# Designing a minibinder against a DUF2384 domain-containing protein

The target, a DUF2384 domain-containing protein from the Bacteroidota/Chlorobiota group: MNYASWDLSTAAAKISKGLPLRILTDIQKRLELSNTELAEAISIPVRTLARRRNEKRLSPTESERAWRIARLIDRAAEVLGGEEKARKWMKGPNYALGNVSPIEMAKTEPGTEIVEQLLGQIEHGIPV

The starting binder, 64 residues long: SRAEALLRLIDRLDDEEFDAFLRRNYGEAYRKQRYLMGFTDSPEDPRDFREVLRFILIKKLRAA

Computed backbone of the complex, before any changes:
């Protein structure tokens, strides 16, 4: 699924109802995260993550956090040329972010905006 | 086009020649883009600037 392709009204409606747990499995596989790392990326306790795996849907707050990460992965893959490059870029410390990784920055909405702007600058940085 | 010309250079210049060409012709834009990508100095690093730029150029040519 390409989460970056959702228009904002669609994303808002889906987030408000709670996203299916599949989004967590997608994030975890694409970024090759442990359960601890996944819980950190979406800012929930590990025990909450374990409990959610027995349920059908995330809360709206958890869904919004997961969607931020998932759409950044989609954008990074689109800009950098694939899943492997996106994964390494999302997880690696970045000097432009003060040696913080894009996935760490994405824990807040302002940080997510900074990462999206960074990807845009990468995409359009060499005039051709 | 300029994109086509740069893509051909990417495929034939070695890393040192490529770096020198970009510094001469793009200057601060090149330095900034390397910085924004967070790449190491190693051209063989998986986050290698050359591979990403190649992909960006191919994508732009397909969209044109």
């Amino acid at each position: 699924m390409n989460y970056a392709s959702w228009d904002l009204s669609t994303a808002a409606a889906k987030i408000s109802k709670g996203l299916p747990l599949r989004i967590l499995t997608d994030i975890q596989k694409r970024l090759e995260l442990s359960n601890t790392e996944l819980a950190e990326a979406i800012s929930i306790p590990v025990r909450t993550l374990a409990r959610r795996r027995n349920e059908k849907r995330l809360s709206p707050t958890e869904s919004e956090r997961a969607w931020r990460i998932a759409r950044l992965i989609d954008r990074a893959a689109e800009v950098l040329g694939g899943e492997e490059k996106a994964r390494k870029w999302m997880k690696g410390p970045n000097y432009a972010l003060g040696n913080v990784s894009p996935i760490e920055m994405a824990k807040t909405e302002p940080g997510t905006e900074i990462v999206e702007q960074l990807l845009g600058q990468i995409e359009h940085g060499i005039p051709v | 086009s300029r994109a086509e010309a740069l893509l051909r250079l990417i495929d034939r210049l070695d890393d040192e020649e490529f770096d020198a060409f970009l510094r001469r012709n793009y200057g601060e834009a090149y330095r900034k883009q390397r910085y924004l990508m967070g790449f190491t100095d190693s051209p063989e690093d998986p986050r290698d600037f050359r591979e990403v730029l190649r992909f960006i150029l191919i994508k732009k040519l397909r969209a044109a």

The site combined a helical surface, including Leu80, Lys85, Trp89 and Ile122, with a loop around Asn94 and the target's tail, Gly125 to Val128. The binder approached mainly through its third and fourth helices. Below, residues numbered above 64 belong to the target, and the rest to the binder.

All structures and binding outcomes here came from prediction rather than measurement. Each mutant was built on, and compared with, the best design so far, called the working design.

## The edge of Ile126 and the Leu80 patch

With asparagine in place of Tyr30 and methionine in place of Phe49, the predicted complex weakened. Both aromatic rings had only grazed Ile126, yet the mutant could not be placed reliably on the target. Perhaps they supported the binder's own fold.

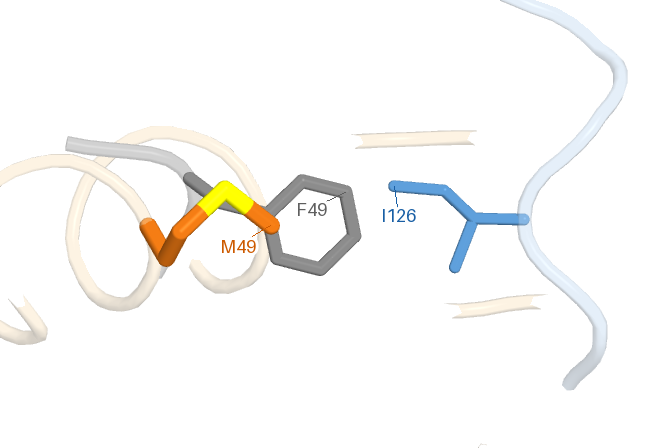
Methionine in place of Phe49 near Ile126, with the old side chain gray, the new one orange and the target blue. Throughout, dashed lines are the polar contacts of just the one model drawn; the text follows the consensus of the predictions, so the two can differ.

Our calculations indicated that methionine in place of Arg47, with lysine in place of Val52, disfavored complex formation. Arg47 had no steady contact, whereas Val52 lay against Leu80 and Lys85. No dependable complex emerged, possibly because a positive charge suited neither that hydrocarbon patch nor the neighboring lysine.

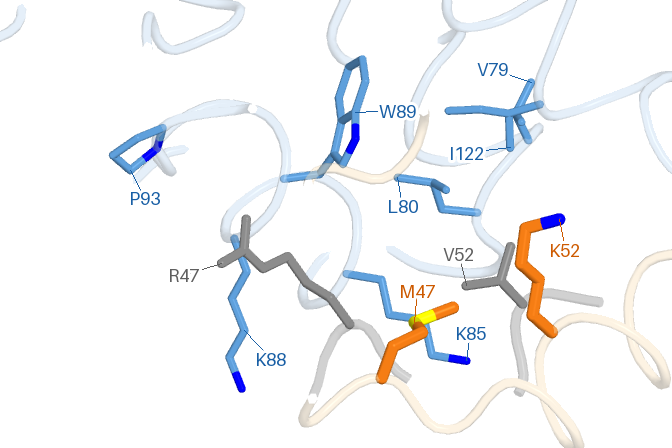
Lysine at 52 and methionine at 47, with target Leu80, Lys85, Lys88 and Trp89.

Phenylalanine in place of Met37, with leucine in place of Arg47, seemed to leave predicted affinity where it was. Phe37 still touched Ile122 but lacked methionine's backbone hydrogen bond to Trp89, while Leu47 reached Lys85 and Trp89. Loss and gain may have canceled, and neither mutation was kept.

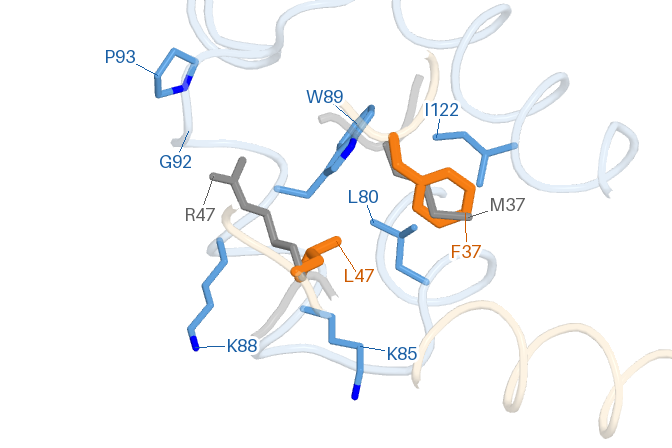
Phenylalanine at 37 and leucine at 47, with target Lys85, Trp89 and Ile122.

The mutant with leucine in place of Met37 and histidine in place of Phe55 was expected to bind more tightly, and became the working design. Leu37 preserved methionine's contacts. Phe55 had rested on Glu78, Val79 and Gly81; His55 met Leu80 and Gly81 and hydrogen-bonded to the Glu78 backbone. A polar ring plausibly suited that backbone, though the two mutations were not separated.

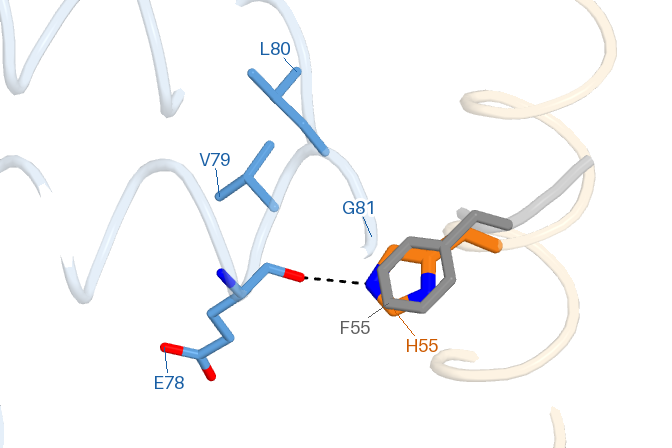
Histidine in place of Phe55, beside target residues Glu78 to Gly81.

## Ile122, the tail and their surroundings

Phenylalanine in place of Leu57 gave a binder predicted to be about as tight as the working design, and was not adopted. The ring added Ile126 to leucine's contact with Val128, but Arg2 and Ala3 left Val128, perhaps offsetting the gain.

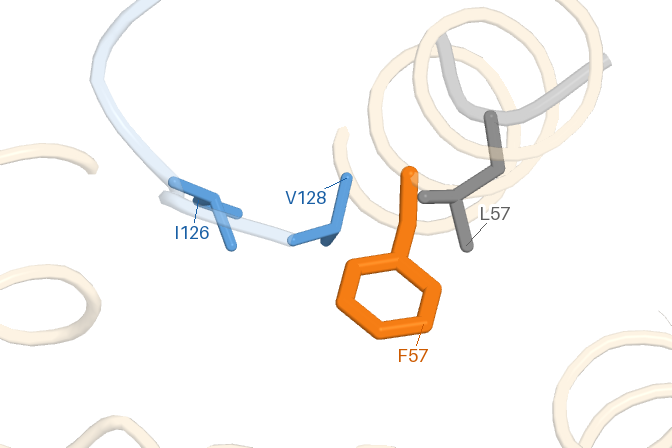
Phenylalanine in place of Leu57, with target Ile126 and Val128.

Serine in place of Ile56 hurt predicted binding. Packing against Glu123 gave way to a hydrogen bond with its backbone, and Tyr26 and Lys60 formed others along the tail. Polar groups must shed water to pair, so these bonds may not have repaid the lost hydrophobic bulk.

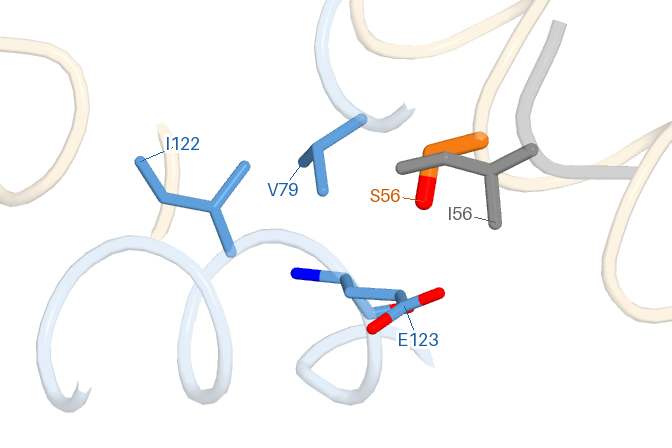
Serine in place of Ile56, with target Val79, Ile122 and Glu123.

With proline in place of Gln33 and tyrosine in place of Leu53, the modelled complex weakened. Tyr53 touched Ile126 as leucine had. Gln33 had hydrogen-bonded to the Ile122 backbone and lain against Ile122, Gly125 and Ile126, and all of this disappeared. Proline, which donates no hydrogen bond and strains helices, was the likelier cause.

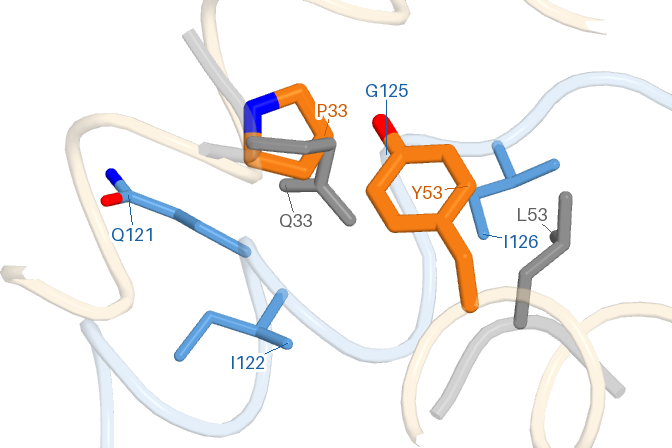
Proline at 33 and tyrosine at 53, with target Ile122, Gly125 and Ile126.

Calculations indicated that isoleucine in place of Ala29, with threonine in place of Ile56, disfavored binding. Ile29 reached Ile126 and Pro127, where alanine had merely brushed the tail, and Thr56 kept Glu123 while adding Ile126. These contacts did not explain the decline, although a smaller, polar residue at 56 echoed the serine mutant.

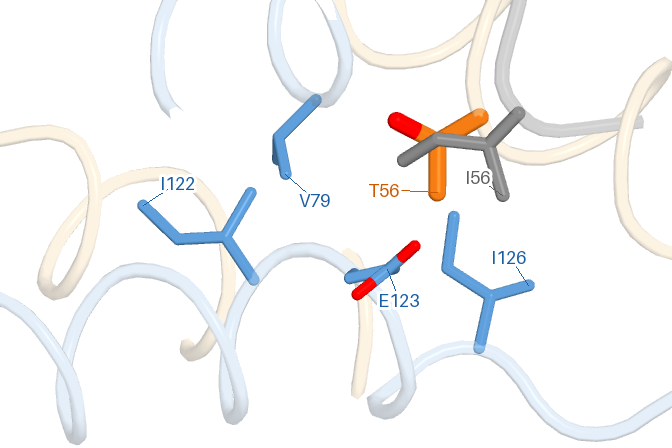
Threonine in place of Ile56, with target Ile122, Glu123 and Ile126.

Aspartate in place of Gln33, with isoleucine in place of Val52, appeared to leave predicted affinity far lower. No reliable arrangement was found, so the new contacts were unknown. Aspartate is shorter than glutamine, and its charged side chain cannot donate a hydrogen bond to the Ile122 backbone, which made it the suspect.

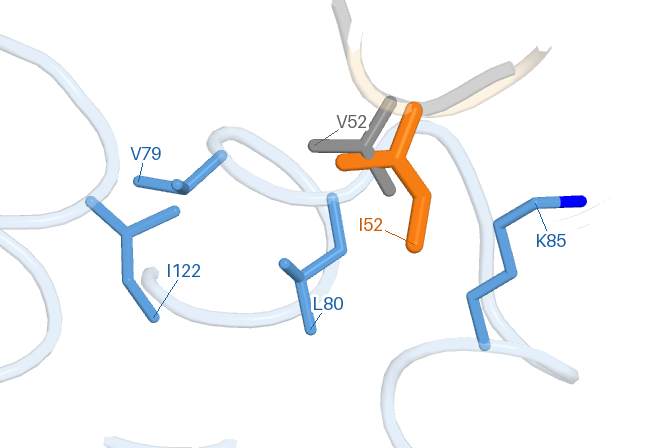
Isoleucine in place of Val52, with target Val79, Leu80, Lys85 and Ile122.

The mutant with proline in place of Phe39 and isoleucine in place of Val52 was expected to bind about as well as the working design, and was set aside. Loop position 39 traded Leu80 and Trp89 for Pro93, while Ile52 retained valine's partners, Leu80 and Lys85. This tolerance pointed further toward aspartate as the previous mutant's problem.

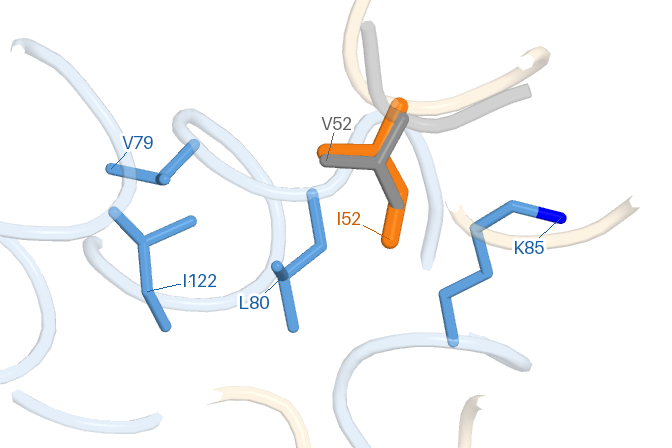
Isoleucine in place of Val52, beside target Leu80 and Lys85.

Alanine in place of Tyr26, with arginine in place of Gln33, gave a looser predicted binder. Arg33 kept the hydrogen bond to Ile122 and added one to the Gly125 backbone, but Ala26 lost tyrosine's hold on Ile126 and Pro127. Uncovering that hydrophobic stretch may have mattered, though arginine could have contributed.

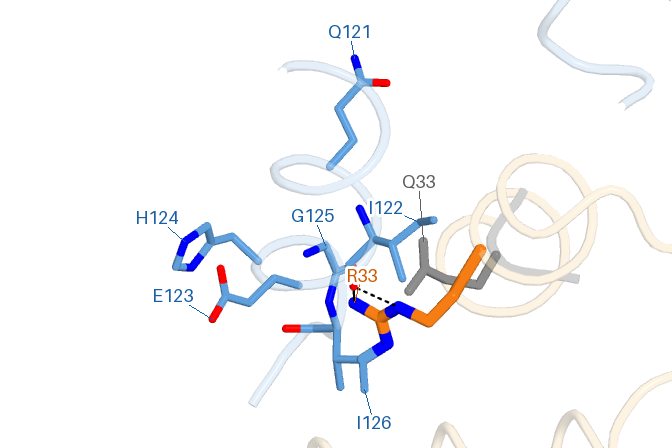
Arginine in place of Gln33, with target residues Gln121 to Ile126.

Proline in place of Leu6, with phenylalanine in place of Tyr30, hurt computed binding. Their faint contacts, with Val128 and Ile126 respectively, vanished, as did Tyr35's hydrogen bond to the Tyr95 backbone. Proline may have disturbed the binder's first helix.

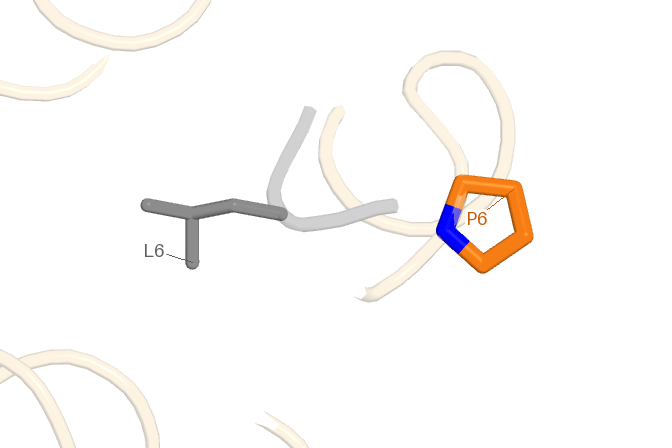
Proline in place of Leu6, with the old binder laid onto the new pose and no target residue close enough to draw.

## The fourth helix and its neighbors

With isoleucine in place of Val52 and phenylalanine in place of Leu57, the predicted complex strengthened, and both were carried forward. Ile52 stayed on Leu80 and Lys85, while position 57 shifted from Val128 to Ile126. Larger hydrophobic groups may have fitted better together, since neither had brought a gain in earlier mutants.

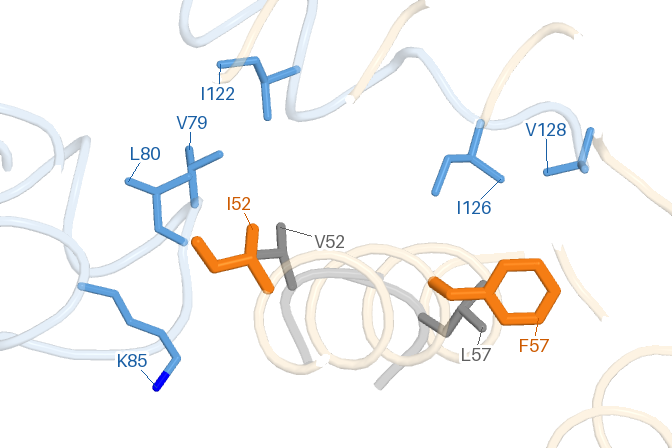
Isoleucine at 52 and phenylalanine at 57, with target Leu80, Lys85, Ile126 and Val128.

Our calculations indicated that alanine in place of Lys60 favored complex formation, and it joined the working design. Both residues touched Val128, so the contacts offered little explanation. Alanine favors helices and places no charge against a hydrophobic neighbor, either of which might have helped.

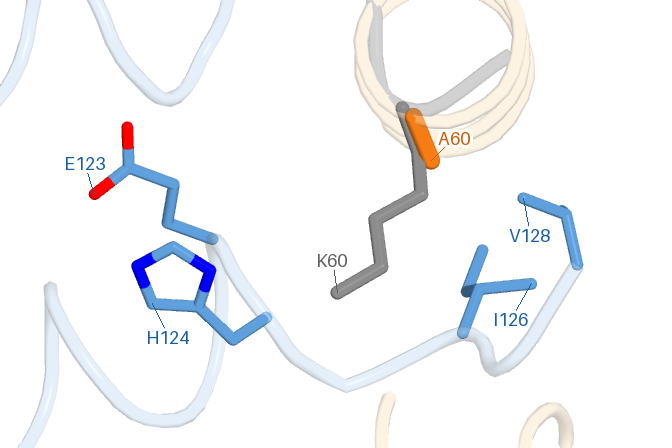
Alanine in place of Lys60, with target Glu123, His124, Ile126 and Val128.

Serine in place of Leu36, with asparagine in place of Glu51, seemed to leave predicted affinity much lower. Leu36 had nestled among Leu118, Gln121 and Ile122; serine lost Gln121, though its backbone hydrogen-bonded to Trp89 and Asn94. Neutral Asn51 gave up the salt bridge to Lys85. Lost bulk and lost charge pairing could each have been responsible.

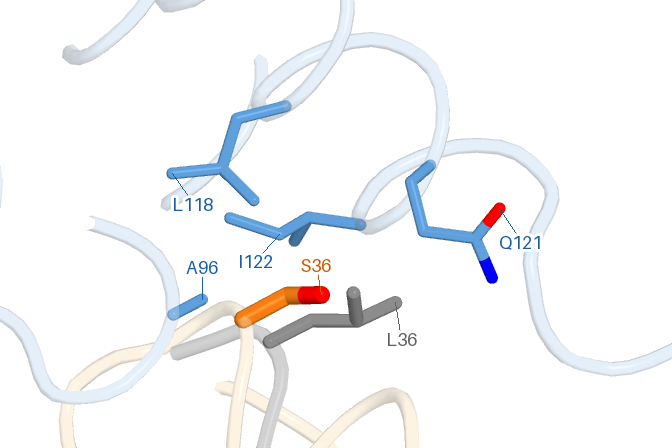
Serine in place of Leu36, with target Ala96, Leu118, Gln121 and Ile122.

The mutant with leucine in place of Ala29 and leucine in place of Asp48 was expected to bind much like the working design, which stayed unchanged. Leu29 added Pro127 to alanine's contact with Ile126. Leu48 leaned on Lys88 without aspartate's salt bridge, but Glu44 paired with that lysine instead, perhaps compensating.

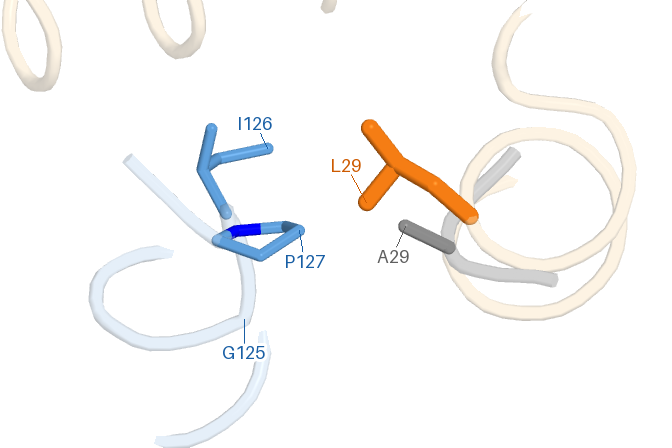
Leucine in place of Ala29, with target Gly125, Ile126 and Pro127.

Methionine in place of Pro46, with methionine in place of Leu53, gave a tighter predicted binder, and both were kept. Flexible Met53 settled against Ile126, which leucine had scarcely reached, and Asp45 gained a salt bridge to Lys88. Position 46 made no steady contact before or after, so any contribution from it was probably indirect.

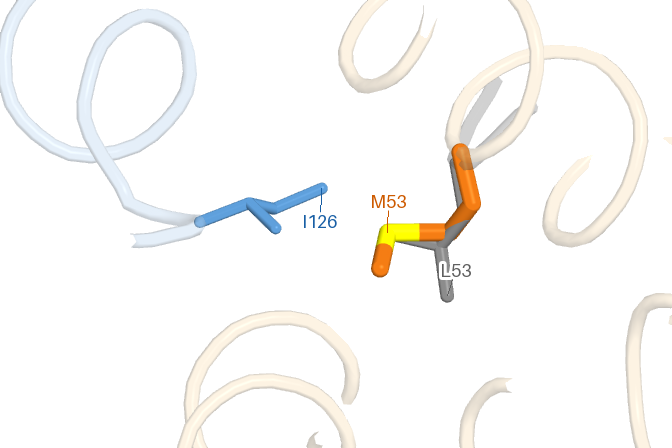
Methionine in place of Leu53, beside target Ile126.

## The whole interface

This mutant was the best overall, predicted to bind far better than the start and with a confidently modelled interface. It carried Leu37, Met46, Ile52, Met53, His55, Phe57 and Ala60.

Its sequence: SRAEALLRLIDRLDDEEFDAFLRRNYGEAYRKQRYLLGFTDSPEDMRDFREIMRHIFIKALRAA

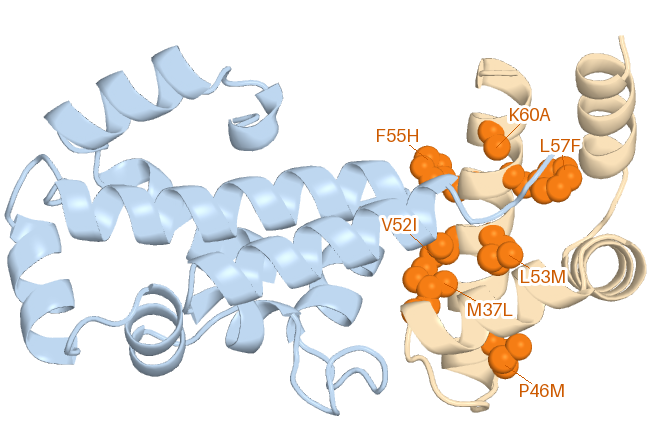
The final complex, with the target pale blue, the binder pale orange and side chains differing from the start as orange spheres.

The predictions favored hydrophobic side chains over the target's nonpolar surfaces: leucines at 36 and 37 and isoleucine at 56 around Ile122, isoleucine at 52 on Leu80, and Tyr26, Met53, Phe57 and a small Ala60 along the tail. They favored polar groups with specific partners: Gln33 and His55 for the backbones of Ile122 and Glu78, acids at 45, 48 and 51 for Lys85 and Lys88, and Lys59 for Glu78 and Glu123.

They disfavored small polar residues at 56. Less certainly, because these mutations came in pairs, they argued against replacing Gln33, shrinking Tyr26 or Leu36, neutralizing Glu51, putting lysine at 52, or introducing proline into a helix.